# Tuning an antibody against a Pseudomonadaceae dehydratase

Our target is a putative pterin-4-alpha-carbinolamine dehydratase from Pseudomonadaceae. The site is a mostly helical surface, where hydrophobic side chains lie among polar and charged ones.

Here is the target: MSDAQPSQVQAAAAEESRVSDEELTTLLEQIPDWNIRVRNGVKQLEKVYGFKDFKQALNFVNAVGGMAEKANHHPALLLEWGQVTVTWWSHEIKGLHPRDFQLASRTDELSK

And here is our starting antibody Fv: VH: EVQLLESGGGLVQPGGSLRLSCAASGFTFSDYTMSWVRQAPGKGLEWVSAIKGDGNTTYYADSVKGRFTISRDNSKNTLYLQMNSLRDEDTAVYYCAKDGDPALGDDGDDWGQGTLVTVSS VL: DIQMTQSPSSLSASVGDRVTITCQASQDVFKFLNWYQQRPGKAPKLLIFEADKLETGVPSRFSGSGSGTDFTFTISSLQPEDIATYYCQQDFLYPFTFGQGTKLEIK

Predicted structure:
Amino acid sequence: MSDAQPSQVQAAAAEESRVSDEELTTLLEQIPDWNIRVRNGVKQLEKVYGFKDFKQALNFVNAVGGMAEKANHHPALLLEWGQVTVTWWSHEIKGLHPRDFQLASRTDELSK
Amino acid sequence: EVQLLESGGGLVQPGGSLRLSCAASGFTFSDYTMSWVRQAPGKGLEWVSAIKGDGNTTYYADSVKGRFTISRDNSKNTLYLQMNSLRDEDTAVYYCAKDGDPALGDDGDDWGQGTLVTVSS
Amino acid sequence: DIQMTQSPSSLSASVGDRVTITCQASQDVFKFLNWYQQRPGKAPKLLIFEADKLETGVPSRFSGSGSGTDFTFTISSLQPEDIATYYCQQDFLYPFTFGQGTKLEIK
């Protein structure tokens, strides 16, 4: 009989939910301008978008924010003059889930 | 096939209470935001309330805040709307809706057939 | 709250006509704008999402355009089954408000 601790069960479930290294390669082909960044052992999808001024960058932040709120899944957004850095990952599994790739692709649509 | 079936509508006096239910099937209920939208006779659509998939985040129209409570039971695939302190202007057909979700690649929504609530003396 | 204003409130057109309905938001909603059809006695049905994307199974005579605050819904060639009331709705910020509706009738 298993008497695994709750934290061990949660860690195993999170590992099962994260995209594999093989899946990662295939999924990144769908979003070629996105990069993998690792922060504190957590894989994240990140892209930097350029804009002509701060107002256009701010508008983009708000559009991504609106999409994130509808999806109930939220990125990190770094707003600078003429530039926005968007970072997607899934906090609850401490890594990447297929939904992060979906939202990265939808973020590209919002930038056009 | 997504199916949403509202129930619990009826005639109630002003100041009364009523609880609406919406039985859901054909999708993973706990993944989706659910909404209530109402339509007074001969009038347009009015968004009323929404609740996120895990049941922890709720939103309300100002016209119903403090009187209505949205909730869900994910184990029963059922959405609820508790309506208290009912007024004449709450008379409407109440629709249950499944909201689309960009994170799931499912942008379509689905609606029930509605249940009529009549608030009258 | 974001107020949505449709124009016109009603219109009559002949089969085969091009029909255009407009929707204006009181503030920027980007492309977070939906169009619904409600036939008499029926629940609303989503036709267009994200301003210009056609829902699955919706005939290609329906289209949408616009971004920001000004949006347009078009039926390229009106059919008898298109008799309905049409609503825009923003889904950028809660509450997700609707326009007042446009009642479409056949002459």

Every structure and outcome that follows is a computed prediction, untested by experiment. H: and L: mark the antibody's heavy and light chains, and residues without a prefix belong to the target. Numbering runs sequentially along each chain.

At the start, L:F30, L:F32, L:F92 and H:P102 rest against the helices. H:K52 and H:Y59 hydrogen-bond to E69, while salt bridges reach K70, R106 and E109. We compare each mutant with its parent, the best design so far.

## H:Y59W/L:F30L/L:E50D

This mutant scores far below the parent. In the parent, H:Y59 hydrogen-bonds to E69, L:F30 covers N59, N62 and A63, and L:E50 pairs with R106. Tryptophan lacks the hydroxyl, leucine lacks the ring, and aspartate has less reach. Any of these could matter, but the mutant cannot be reliably placed on the target, so we cannot tell which.

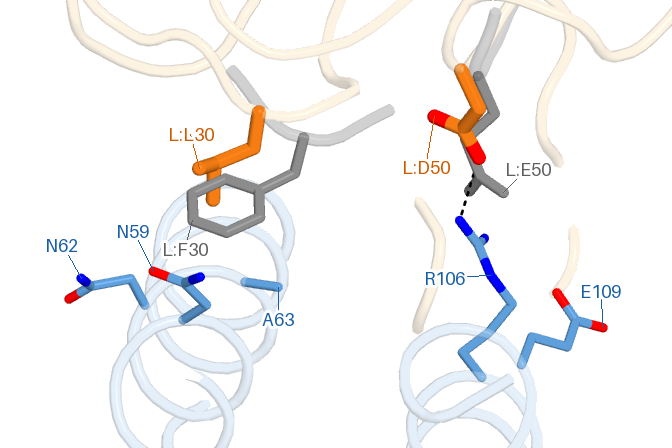
L:F30L/L:E50D beside N59, N62, A63, R106 and E109, with old side chains gray, new ones orange and target residues blue. In every panel, a dashed line is a polar contact in that particular model; the text counts only contacts that most of the models share.

## H:K52N/H:D107W/L:F32L

This trio ranks far worse, and its position on the target is uncertain. The mutations shorten the lysine that reaches E69 and N72, remove an acid paired with R106, and take away the ring lying on A63, M67 and L110. Polar and hydrophobic contacts may both suffer.

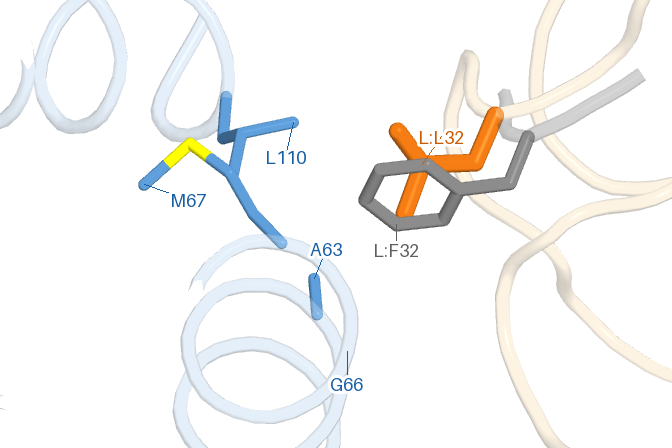
L:F32L with A63, G66, M67 and L110.

## H:K52Y

H:K52Y scores about level with the parent and is not kept. This CDR-H2 tyrosine preserves lysine's hydrogen bond to the E69 backbone and its contact with N72, and adds a bond to the E69 side chain. An extra hydrogen bond need not pay, perhaps because exposed groups already bond well with water.

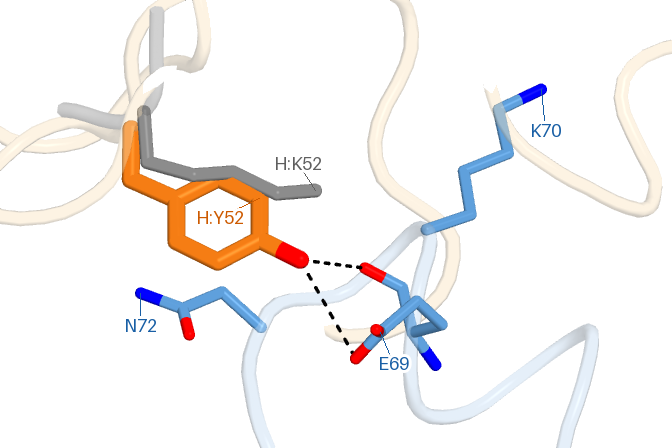
H:K52Y beside E69, K70 and N72.

## L:F30L/L:K53N

With this pair, predicted affinity falls. In CDR-L1, leucine still meets N62 and A63 but misses N59. In CDR-L2, asparagine gives up the salt bridge to E109, though it also removes a positive charge near R106. Elsewhere, L:D91 loses its packing against K70. The losses seem to outweigh the relief, but neither mutation can be blamed alone.

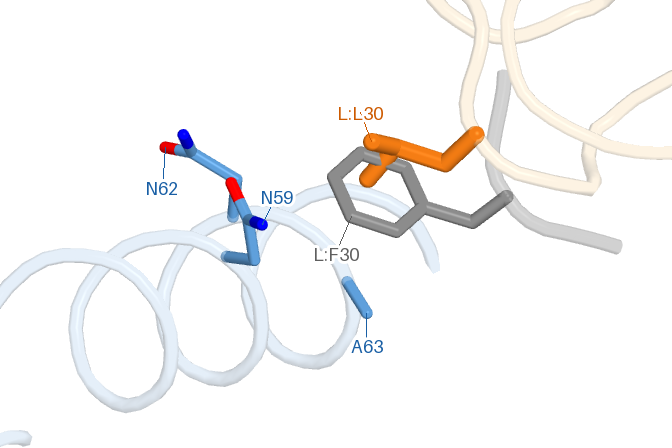
L:F30L with N59, N62 and A63.

## L:F30N/L:D91I/L:F92D

This combination is far inferior by the score, and gives no trustworthy model of the complex. Small polar groups replace the rings that covered N59, N62, A63 and G66, and isoleucine cannot reproduce the salt bridge from L:D91 to K70. The light chain probably loses both shape and charge complementarity.

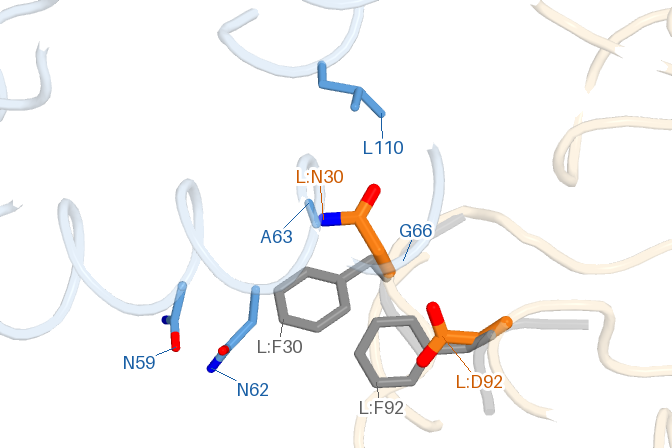
L:F30N/L:F92D near N59, N62, A63, G66 and L110.

## L:D28E

L:D28E is expected to help, and this mutant becomes the parent. Neither acid makes a lasting contact with the target from this CDR-L1 position, so the contacts do not explain the gain.

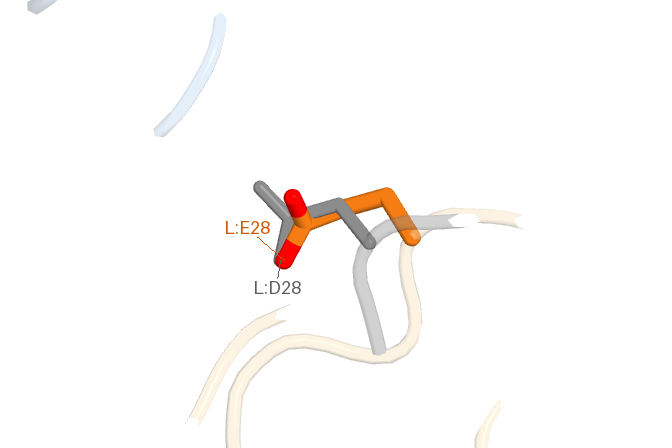
L:D28E, with no target residue close enough to draw.

## L:F30V

L:F30V ranks worse, so the parent stays. Phenylalanine spans N59, N62 and A63, whereas valine reaches only A63. A new contact between L:F32 and G66 evidently does not compensate. With just one mutation here, we can reasonably infer that this position needs more reach than valine offers.

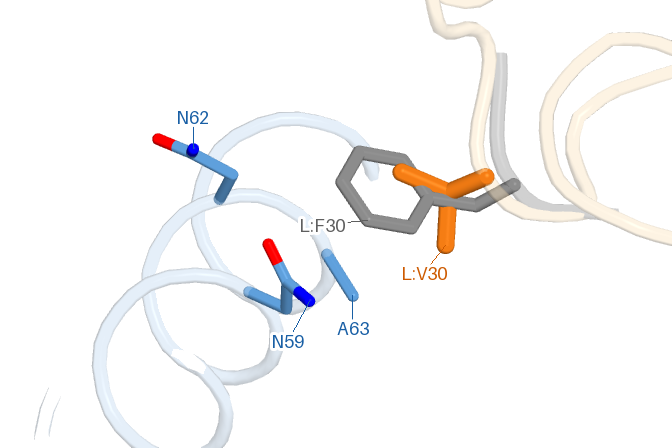
L:F30V beside N59, N62 and A63.

## H:G100S

Predicted affinity holds steady with H:G100S, and we keep the glycine. It only grazes K70 from CDR-H3, while serine forms a hydrogen bond to it. Again, an added polar contact brings no clear return.

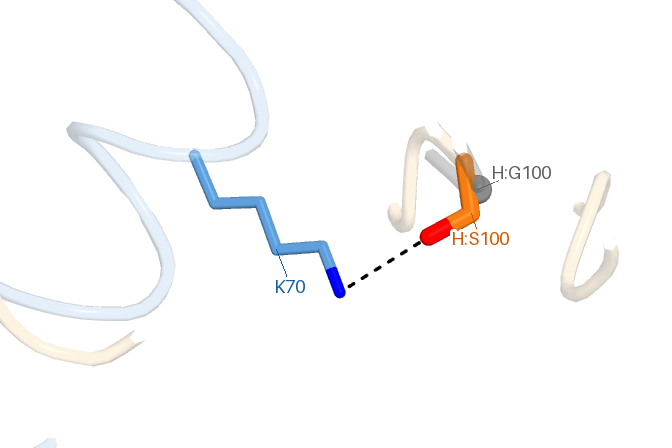
H:G100S next to K70.

## H:P102Q/H:L104I

These CDR-H3 mutations together are expected to hurt. Proline nestles against M67, K70 and A71, but glutamine lies against R106 instead. Leucine rests on R99, but isoleucine merely brushes Q102. Lost packing is a plausible cause, and either mutation could contribute.

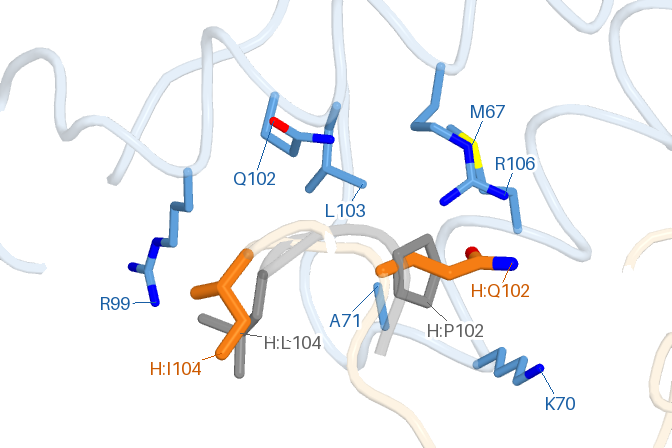
H:P102Q/H:L104I among M67, K70, A71, R99, Q102, L103 and R106.

## H:D31V

H:D31V ranks alongside the parent and is not adopted. The CDR-H1 aspartate hardly reaches R99, and valine has no persistent partner, so there is probably little at stake.

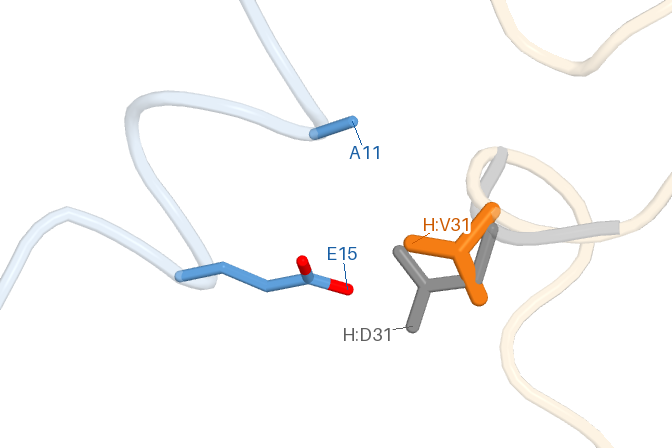
H:D31V near A11 and E15, with the old binder overlaid on the new pose.

## H:G53A

H:G53A leaves the ranking essentially unchanged, and the parent stands. Neither residue engages the target from this spot in CDR-H2, where an extra methyl group seems tolerated.

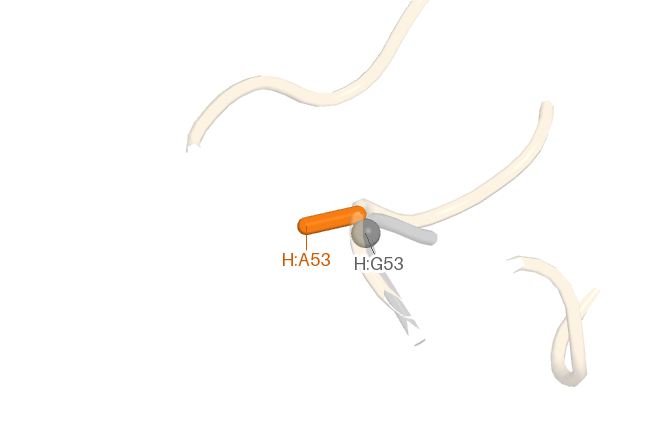
H:G53A, with no target residue within drawing distance.

## H:D106T/L:F30H

This mutant scores above the parent, and both mutations go forward. Histidine keeps a flat ring against N59 and A63, though it lets go of N62. Neither H:D106 nor its threonine replacement holds the target, yet nearby contacts shift. H:P102 gains a backbone hydrogen bond to R106 and loses M67, while H:D107 loses its salt bridge to R106. L:F96 also settles against K70. The benefit could come from the histidine, the rearrangement, or both.

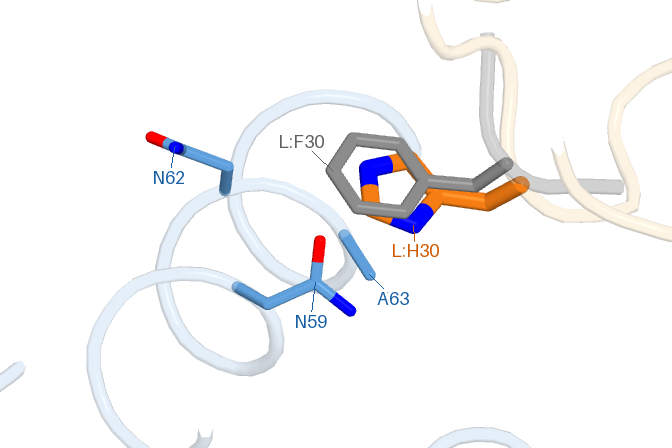
L:F30H with N59, N62 and A63.

## L:D91N

L:D91N scores about the same as the parent, so aspartate stays. Its salt bridge and packing with K70 give way to a hydrogen bond from the asparagine's backbone. Among other shifts, H:K52 forms a salt bridge with E69, L:F32 meets K70, and L:Y94 leaves E69. Such exchanges may offset the missing charge in CDR-L3.

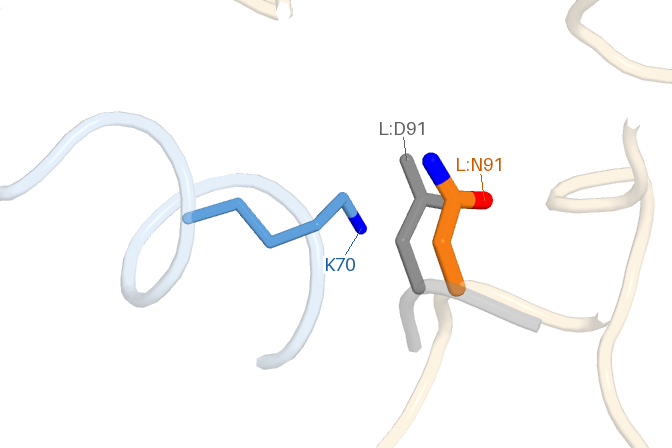
L:D91N next to K70.

## H:K52Y/H:N56G/L:L93E

With these mutations, predicted affinity rises, and we have a new parent. Tyrosine retains the E69 backbone bond and the N72 contact, but drops the bond that lysine by now makes to the K70 backbone. H:P102 regains M67. The other mutated positions have no stable target contact, before or after. Remember that H:K52Y alone was neutral in an earlier parent, so we cannot simply credit the tyrosine.

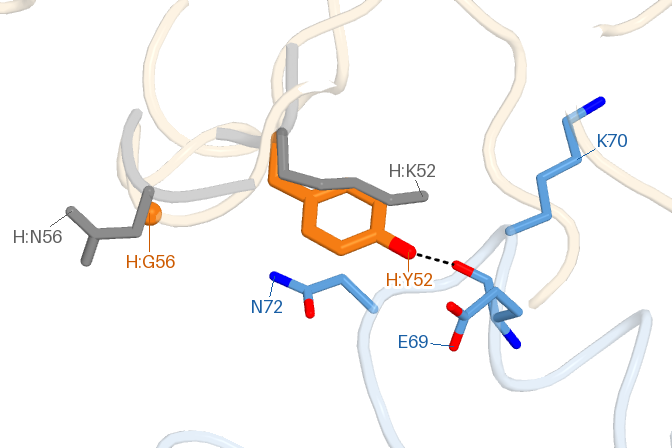
H:K52Y/H:N56G beside E69, K70 and N72.

## L:V29I/L:E55Q

This pair ranks about even with the parent and is left behind. Neither position holds on to the target in either design, which fits the lack of effect.

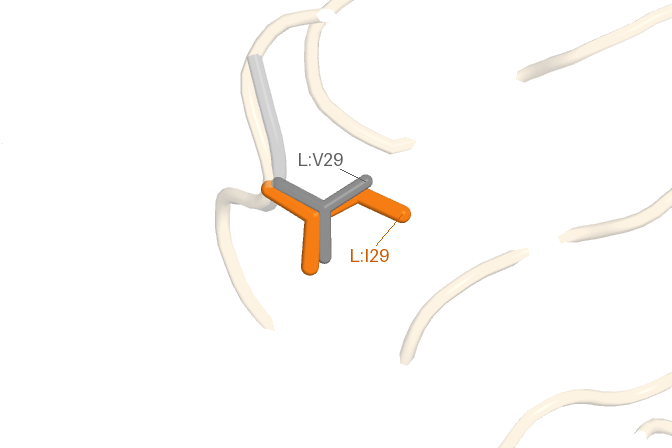
L:V29I, with no target residue near enough to show.

## H:D101E/H:P102I

This mutant is inferior by the score. Glutamate preserves the salt bridge to R99, and isoleucine preserves proline's contacts with M67, K70, A71 and R106. The changes appear elsewhere: H:A103 loses R99, L:F32 loses A63 and L:F96 loses K70, although H:L104 gains Q102. Proline's rigidity may help seat the surrounding interface, but the longer acid could also be responsible.

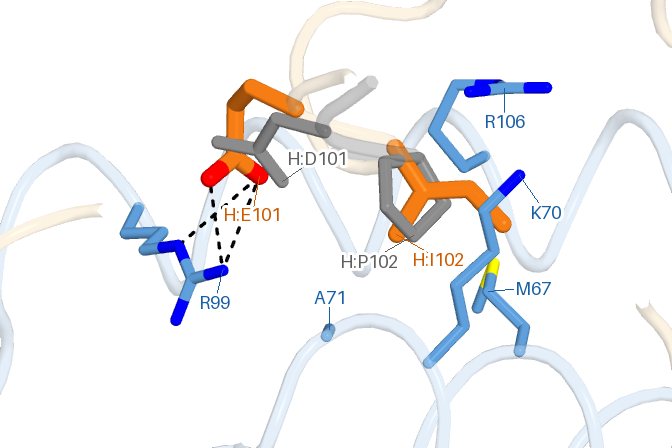
H:D101E/H:P102I with M67, K70, A71, R99 and R106.

## What this target wants

The best design carries H:K52Y/H:N56G/H:D106T/L:D28E/L:F30H/L:L93E. It ranks far better than the start, and its interface is confidently predicted.

Here is its sequence: VH: EVQLLESGGGLVQPGGSLRLSCAASGFTFSDYTMSWVRQAPGKGLEWVSAIYGDGGTTYYADSVKGRFTISRDNSKNTLYLQMNSLRDEDTAVYYCAKDGDPALGTDGDDWGQGTLVTVSS VL: DIQMTQSPSSLSASVGDRVTITCQASQEVHKFLNWYQQRPGKAPKLLIFEADKLETGVPSRFSGSGSGTDFTFTISSLQPEDIATYYCQQDFEYPFTFGQGTKLEIK

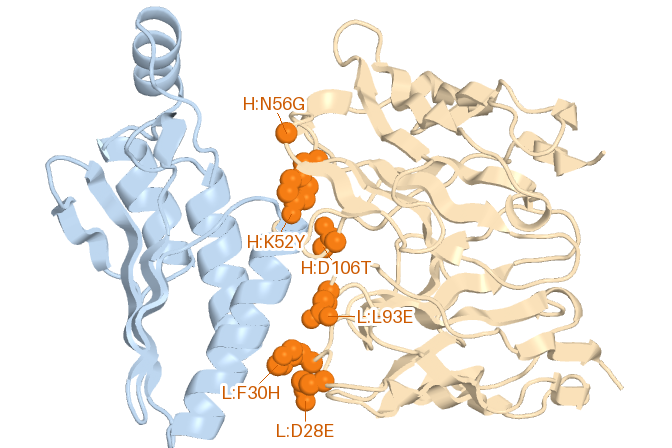
The whole final complex, with the target pale blue, the binder pale orange and side chains that differ from the start as orange spheres.

The predictions favor rings laid against the helices: L:H30 on N59 and A63, L:F32 on A63, M67 and L110, and L:F92 on N62 and G66. In CDR-H3, they favor the compact H:P102 against M67, K70 and A71, with the small H:A103 against R99 and L103.

Around that packing, the favored design offers hydrogen bonds to E69 from H:Y52 and H:Y59, while the rings of L:Y94 and L:F96 meet E69 and K70. Opposite charges pair H:D101 with R99, L:E50 with R106, L:K53 with E109, and L:D91 with K70, although asparagine does about as well as that last aspartate.

The predictions argue against aliphatic side chains at light-chain position 30. Less directly, since these mutations came in groups, they also discourage replacing H:P102 or stripping away rings and charge partners together. Finally, extra hydrogen bonds alone bring no clear predicted gain here, whereas every improved mutant includes a mutation without a lasting target contact. Loop positions just outside the interface deserve your attention too.